Biochemist: The target is the phage tail collar domain-containing protein from Paenibacillus, and the binder is a nanobody. Both are numbered sequentially along the chain shown.
Target sequence: MNKPYLGEIRKFTGESAPAGWVFCNGQELSVEQYQSLYAVIGAAYGGDGVNTFKVPELPQVKCFRTRENTAVQQQFMIATEGLVHEWNELRLT
Starting nanobody: QVQLQESGGGLVQAGGSLRLSCAASGRTDSTSFGGWFRQAPGKEREFVAAVRLSSGSTYYADSVKGRFTISRDNAKNTVFLQMNSLKPEDTAVYYCAGHTIPVFSRDEDIYAYWGKGTQVTVSS

Structure prediction before any mutation:
Amino acid sequence: MNKPYLGEIRKFTGESAPAGWVFCNGQELSVEQYQSLYAVIGAAYGGDGVNTFKVPELPQVKCFRTRENTAVQQQFMIATEGLVHEWNELRLT
Amino acid sequence: QVQLQESGGGLVQAGGSLRLSCAASGRTDSTSFGGWFRQAPGKEREFVAAVRLSSGSTYYADSVKGRFTISRDNAKNTVFLQMNSLKPEDTAVYYCAGHTIPVFSRDEDIYAYWGKGTQVTVSS
Repeated sequence: MNKPYLGEIRKFTGESAPAGWVFCNGQELSVEQYQSLYAVIGAAYGGDGVNTFKVPELPQVKCFRTRENTAVQQQFMIATEGLVHEWNELRLT
Repeated sequence: QVQLQESGGGLVQAGGSLRLSCAASGRTDSTSFGGWFRQAPGKEREFVAAVRLSSGSTYYADSVKGRFTISRDNAKNTVFLQMNSLKPEDTAVYYCAGHTIPVFSRDEDIYAYWGKGTQVTVSS
């Protein structure tokens, strides 16, 4: 899995988001707990912009049954940690 | 509602340079990111670069960092891809793409608008 940029959105298949990600279900997050992500998106999707902010609400991508006949769902998730922005990476080269 | 049109593709020798342009038409006021994807024959389409139109912040696939530069000119509704130090592995159809979500993604399913593509061929 390539290192994400902070705030990057990817698809994920699973019931729980991996460490360092949350699903994009439009939920409120604590600014104190997610300070890095708040620095990227602010209150663009809602929240009070002081104590809380929201993540995007993106539609579920797909719901399939696997060959093992297990229902699976693809959802978008947003990175709560990661690379900050491109000029930091360019300066490292 | 937004139409994207690429230009600047062509044939170039390894080590050479090309500059791609992507002109947007229609109403582009909700577009947050412009970017480029590429697809070589028989391969999956892959992310190349993106730029946040509001700030100019740029994002690159590891395979092109240091060689490609994405930029934008908001007055002209145009996104550019300067491709330097080209390699035969860069041969592909390059697609301009855009999306309305104000955060970065390399996932093509996030991108709502697509151009028809322009061929870039890098000979050895």

Structural biologist: Everything we say about structure and effect is what a prediction model expects, not a measurement, and real binding may differ.

Biochemist: The first trial makes two swaps in CDR3 of the starting nanobody, D107Q and D109R. How does the pair do?

Structural biologist: It ranks far worse than the working design, which stays as it is. In that design, binder residues D107 and D109 both pack on target K11 and form salt bridges with it. With Q107 and R109, the model no longer settles on a confident placement. A likely reason is charge: glutamine is neutral, and arginine is positive like K11. The trial can't divide the blame between them.

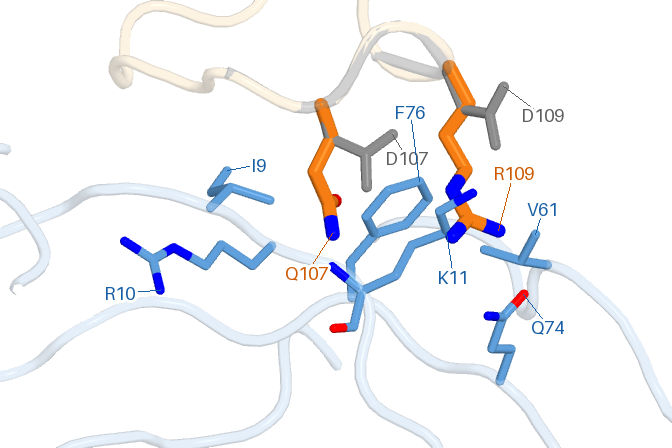
Close-up of D107Q and D109R laid onto the earlier design's pose, with the old side chains gray, the new ones orange and target residues I9, R10, K11, V61, Q74 and F76 blue. Dashes in these pictures mark polar contacts in a single prediction; the discussion ignores those that don't recur across predictions.

Biochemist: The next trial stays in CDR3 with D109S and I110Q. What happens?

Structural biologist: The pair is predicted to be strongly deleterious, so neither swap is kept. D109 has its salt bridge with K11, while I110 packs on target I9 and F76. The variant has no reliable pose. Serine has no charge to offer K11, and glutamine puts a polar group where isoleucine met nonpolar neighbours; either loss could matter, and they weren't separated.

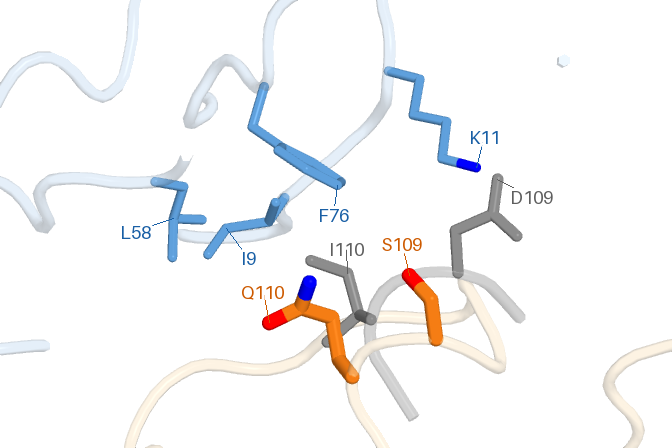
Close-up of D109S and I110Q with target residues I9, K11, L58 and F76.

Biochemist: Now a single swap, P102W, also in CDR3. Does a large aromatic change anything?

Structural biologist: Very little: it is predicted to be neutral, and the working design is left alone. P102 packs on target Y45. W102 keeps that contact, adds a hydrogen bond from its backbone to Y45, and reaches R91. Elsewhere, binder R52 gains a salt bridge with E89 and Y59 a hydrogen bond to it, but binder I101 loses its packing on L58. The gains and the loss may offset each other, though the contacts don't settle it.

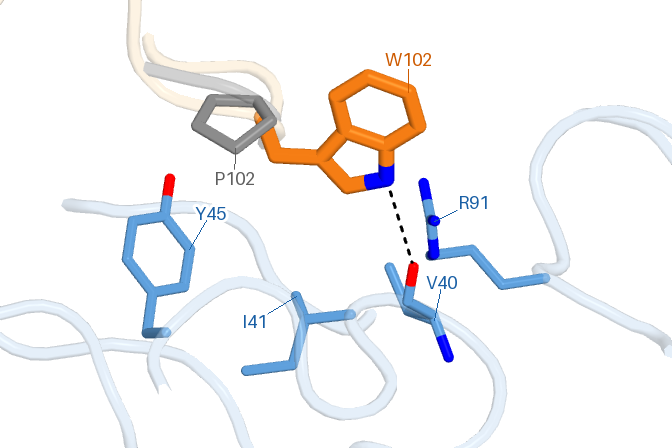
Close-up of P102W with target residues V40, I41, Y45 and R91.

Biochemist: D107A tests one of the CDR3 aspartates by itself. How does it rank?

Structural biologist: It ranks worse, and D107 stays. The aspartate packs on K11 and pairs with its charge. Alanine can't form that salt bridge, and the model loses confidence in the pose. Since this is the only swap, the setback belongs to position 107, and the missing negative charge is the probable cause.

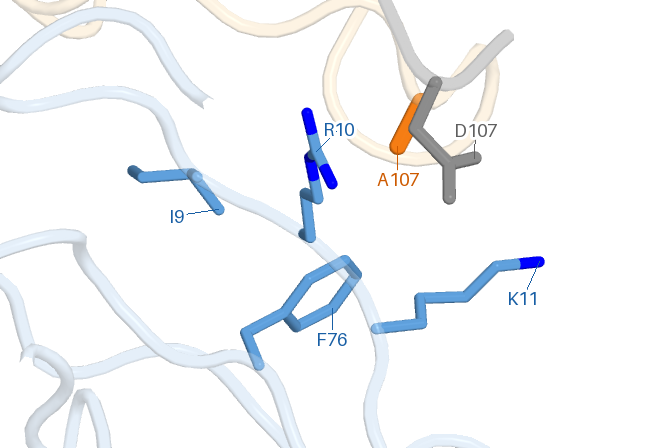
Close-up of D107A with target residues I9, R10, K11 and F76.

Biochemist: Next come S57P in CDR2 and F104R in CDR3, made together.

Structural biologist: Together they are predicted to impair binding badly, so the working design doesn't change. S57 only grazes target E86. F104 does more: it packs on Y5 and E8, and its backbone hydrogen-bonds with the backbone of I9. The variant isn't placed with confidence. Trading an aromatic ring for a charged chain probably costs the packing on Y5, but the proline could contribute too.

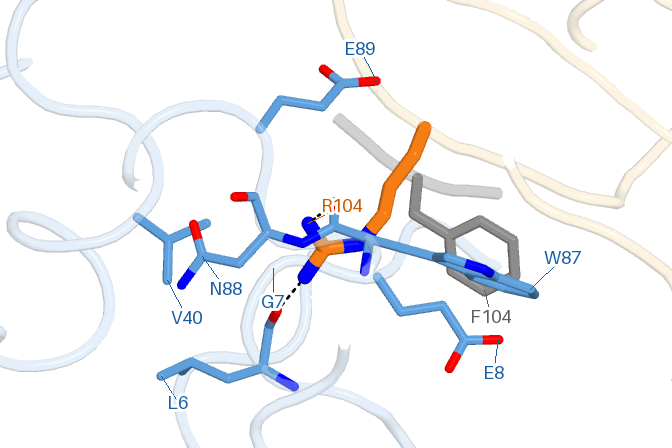
Close-up of F104R with target residues L6, G7, E8, V40, W87, N88 and E89.

Biochemist: What if position 104 stays nonpolar? This trial combines F104L with T58P in CDR2.

Structural biologist: This pair also ranks far worse and is dropped. F104 has the contacts just described, and T58 makes a backbone hydrogen bond to E86. Neither new residue has a dependable pose. Leucine is nonpolar but lacks the aromatic ring that faces Y5, which may be part of the problem. Proline at 58 may disturb the backbone there, so the result doesn't isolate either swap.

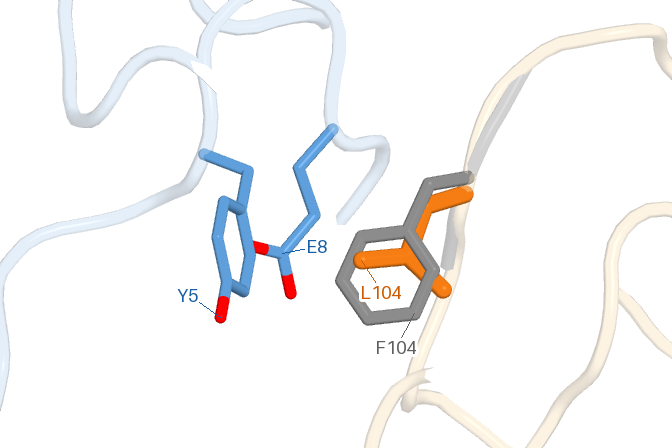
Close-up of F104L with target residues Y5 and E8.

Biochemist: I101V in CDR3 is a much gentler swap. Does the model notice it?

Structural biologist: Yes, it is predicted to be deleterious, and I101 is retained. The isoleucine packs on target I9 and L58. Valine is also nonpolar but slightly smaller, so it may fill that space less well. The model gives no confident pose for V101, so the lost contacts can't be traced individually.

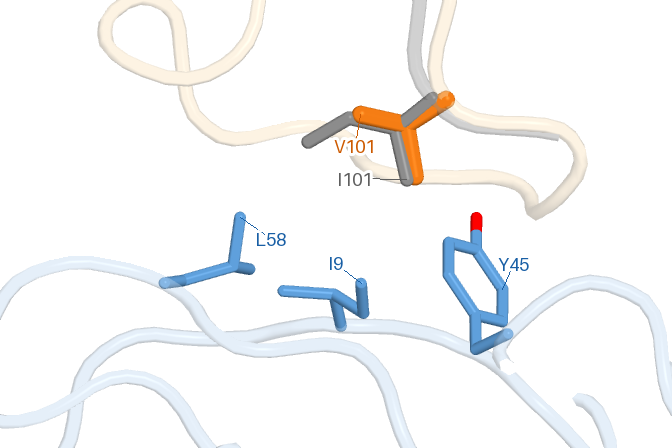
Close-up of I101V with target residues I9, Y45 and L58.

Biochemist: Then there is Y59S in CDR2 alongside D109N in CDR3.

Structural biologist: That combination ranks far worse, leaving the working design in place. Y59 packs on target Y5, and D109 pairs with K11. Serine is too small to replace the tyrosine's ring, and asparagine has nearly the shape of aspartate but no charge. Both changes plausibly hurt, yet with no trustworthy pose and two swaps at once, their shares are unknown.

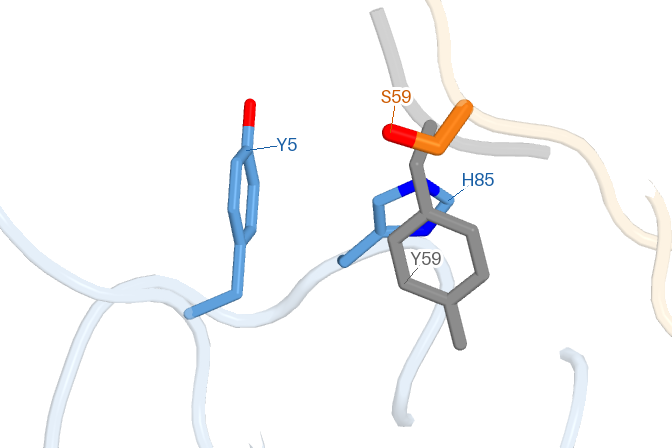
Close-up of Y59S with target residues Y5 and H85.

Biochemist: I101V returns here, this time with S57N in CDR2. Does the partner alter the picture?

Structural biologist: Not visibly: the pair ranks worse, and both original residues stay. I101V alone already had a plain cost, so the smaller side chain may account for this result as well. S57 has only a slight contact with E86, and N57 brings no rescue. The variant's pose is again uncertain, so the effect of N57 itself stays open.

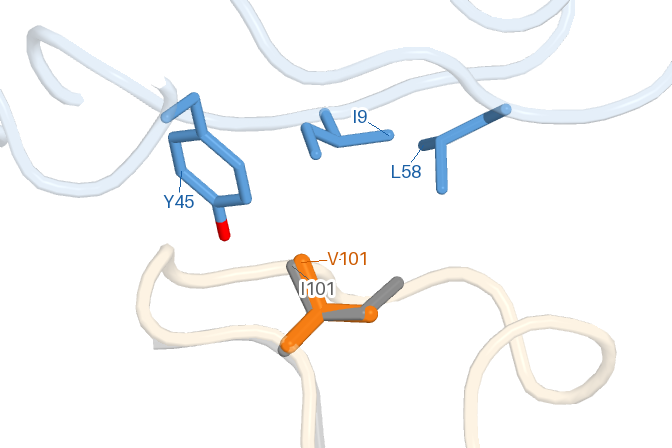
Close-up of I101V with target residues I9, Y45 and L58.

Biochemist: Y59L tests that CDR2 tyrosine without a partner swap. What does the model expect?

Structural biologist: It expects binding to be greatly impaired, so Y59 remains. The tyrosine packs on Y5, one aromatic residue against another. Leucine is nonpolar but has no ring, and the model can't place the variant confidently. Here the large loss does belong to position 59, and the missing aromatic ring is a reasonable explanation.

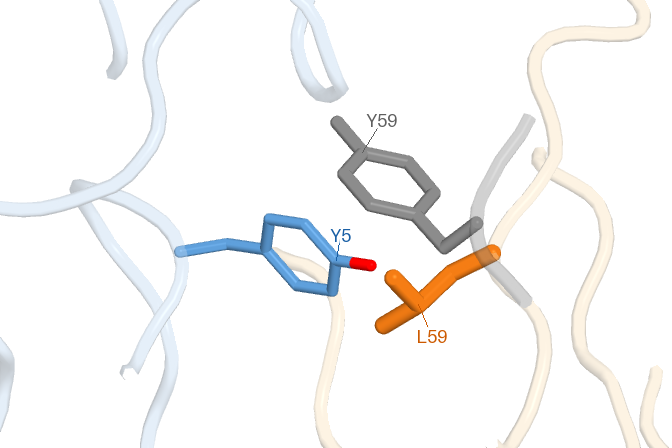
Close-up of Y59L with target residue Y5.

Biochemist: The next pair is T31I in CDR1 and D109E in CDR3.

Structural biologist: The pair ranks better, so I31 and E109 both enter the working design. E109 keeps the packing and salt bridge with K11 and adds packing on F76. Nearby, binder D107 exchanges its salt bridge with K11 for a side-chain hydrogen bond to the K11 backbone. Glutamate's extra length may help it reach F76 while keeping its charge. Residue 31 has no steady target contact before or after, so the contacts point to 109, but no trial separates the two.

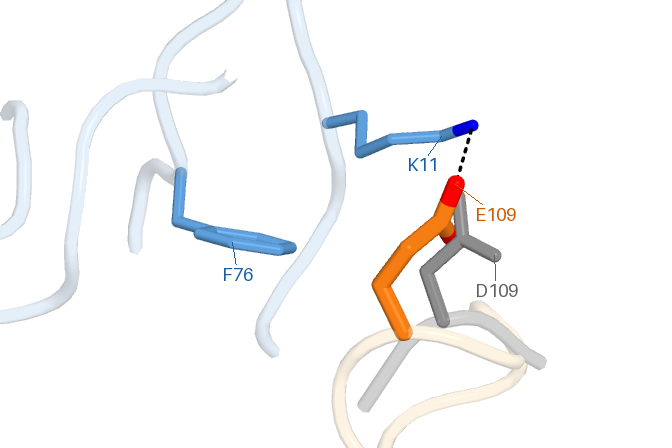
Close-up of D109E with target residues K11 and F76.

Biochemist: Position 102 comes up again, now as P102V on that updated design.

Structural biologist: This swap is predicted to improve binding, and V102 is carried forward. P102 packs on Y45 alone. V102 packs on I41, A44 and Y45, and its backbone hydrogen-bonds to Y45. Binder I101 loses its packing on I9 and L58, yet the design still comes out ahead. A compact nonpolar side chain seems to suit I41 and A44, which the tryptophan tried earlier did not pack on.

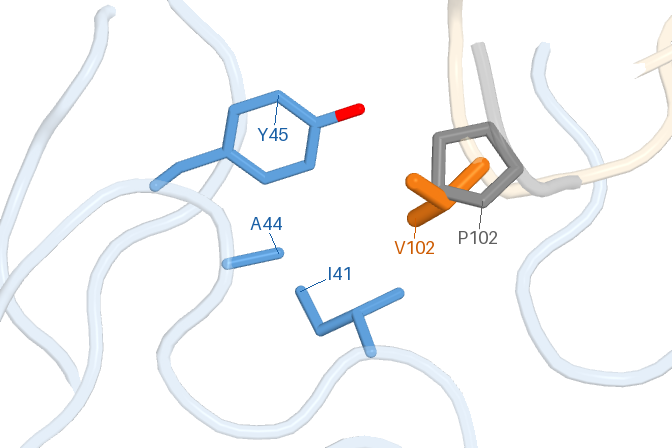
Close-up of P102V with target residues I41, A44 and Y45.

Biochemist: What about T58L in CDR2 with R106Y in CDR3?

Structural biologist: They rank worse together, despite several new contacts, and the working design stands. The backbone of T58 now hydrogen-bonds to H85; L58 instead bonds backbone to backbone with W87 and packs on N88 and E89. Binder G56 and R72 also gain contacts with E89, including a salt bridge from R72. Meanwhile, R106 has a salt bridge with E8, though it also lies near the like-charged R10. Y106 only packs on E8. Losing that charge pair may outweigh the gains, but the trial doesn't isolate it.

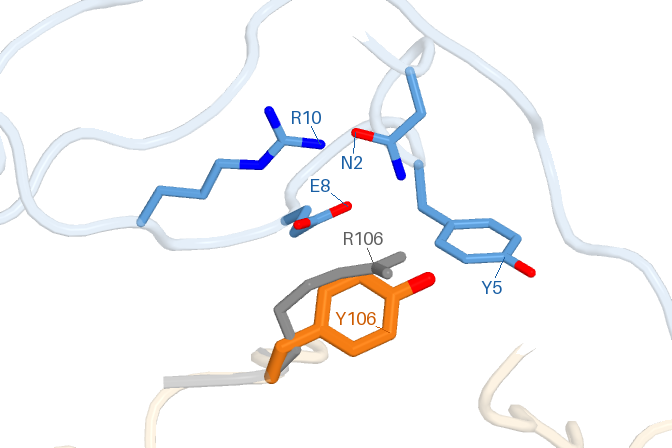
Close-up of R106Y with target residues N2, Y5, E8 and R10.

Biochemist: Two more CDR3 swaps come together: S105R and D107Y.

Structural biologist: They are predicted to be severely deleterious, and neither is adopted. The S105 side chain hydrogen-bonds to the backbone of I9 and packs on that residue. D107 packs on R10 and K11 and hydrogen-bonds to the K11 backbone. The variant has no confident pose. One plausible reason is charge: the pair adds a positive side chain and removes a negative one beside the target's R10 and K11. The individual costs can't be told apart.

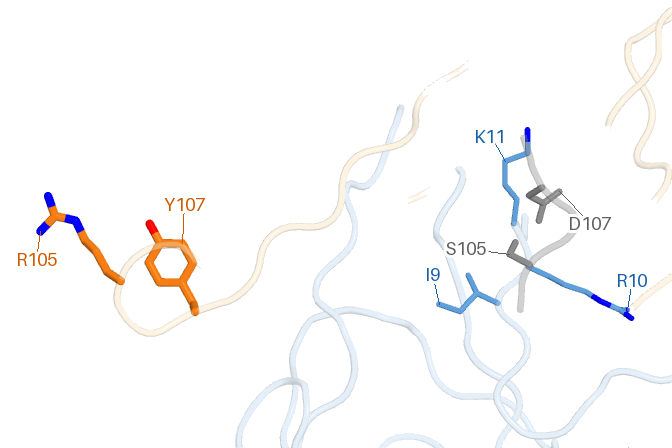
Close-up of S105R and D107Y laid onto the earlier design's pose, with target residues I9, R10 and K11.

Biochemist: This trial puts back two starting residues, V102P and E109D. How does it compare?

Structural biologist: It ranks worse, so V102 and E109 are kept. P102 packs only on Y45, without valine's contacts to I41 and A44 or its backbone hydrogen bond. D109 still pairs with K11 but no longer packs on F76. I101 regains L58, and D107 regains its salt bridge with K11 while losing its hydrogen bond there. The smaller nonpolar contact area may explain the drop, with the two reversals sharing it in unknown proportion.

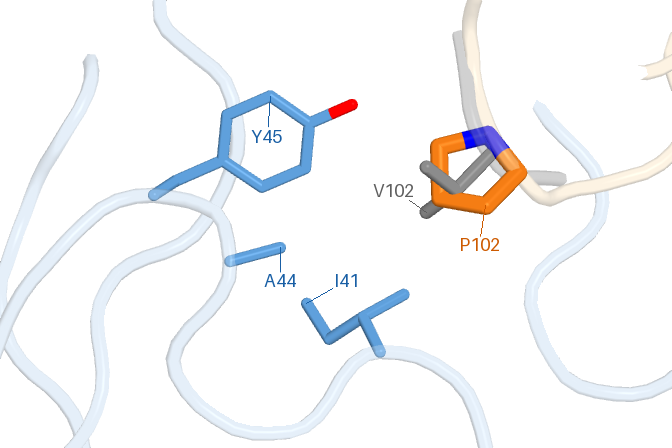
Close-up of V102P with target residues I41, A44 and Y45.

Biochemist: And S32K in CDR1 with D107E in CDR3?

Structural biologist: That pair is predicted to be beneficial, and both swaps join the working design. E107 keeps the packing on R10 and K11 and the side-chain hydrogen bond to the K11 backbone, and it adds a salt bridge with K11. The longer acidic side chain may allow both interactions. Residue 32 has no steady target contact in either version, so any contribution from K32 is unexplained.

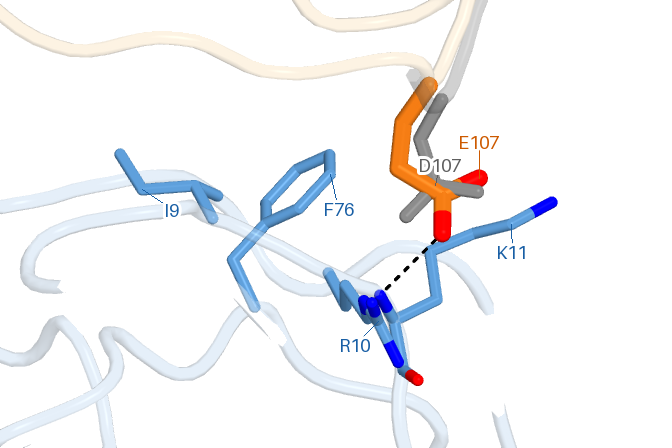
Close-up of D107E with target residues I9, R10, K11 and F76.

Biochemist: Which design comes out best overall, and what does it carry?

Structural biologist: The best is this latest one, with T31I, S32K, P102V, D107E and D109E. It ranks far better than the starting nanobody, and its predicted interface is confident.
Best design: QVQLQESGGGLVQAGGSLRLSCAASGRTDSIKFGGWFRQAPGKEREFVAAVRLSSGSTYYADSVKGRFTISRDNAKNTVFLQMNSLKPEDTAVYYCAGHTIVVFSREEEIYAYWGKGTQVTVSS

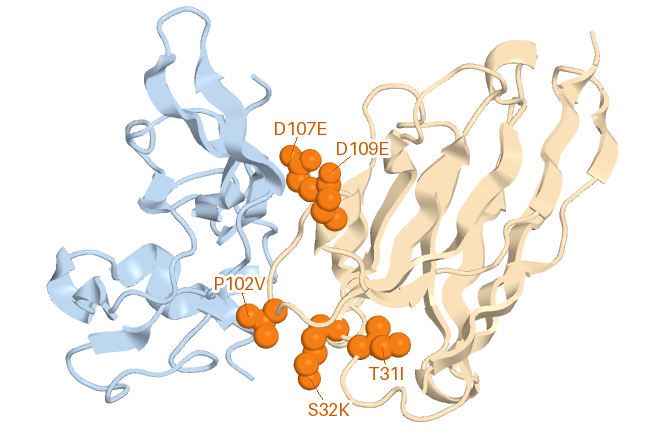
The whole complex, with the target pale blue, the binder pale orange and the side chains that differ from the start shown as orange spheres.

Biochemist: So what does this target want from a binder?

Structural biologist: The predictions favor negative charge facing K11, from positions 107 and 109. Glutamate looks preferable to aspartate at both, though each gain came with a CDR1 swap. Removing the acid at 107 alone is costly; the neutral or positive choices at 109 also failed, but always with a partner.

Biochemist: And the nonpolar and aromatic positions?

Structural biologist: At 102, the predictions favor valine, which meets I41, A44 and Y45; tryptophan was merely neutral. At 59, they favor tyrosine against Y5, since leucine alone ranked far worse. Isoleucine beats valine at 101, although its own contacts aren't indispensable, as P102V showed. F104 and I110 look worth keeping for their packing on Y5 and on I9 and F76, with less certainty because their swaps were always paired. The same caution applies to S105, which bonds to the I9 backbone, and R106, which pairs with E8.

Biochemist: What should a designer avoid?

Structural biologist: The predictions advise against losing the acids near K11, placing positive charge there, or giving up the aromatic ring at 59. Polar or charged replacements at 104 and 110 look risky, as do prolines at 57 and 58, though none of these was tested alone. Extra contacts aren't a guarantee either: T58L with R106Y gained several and still ranked worse.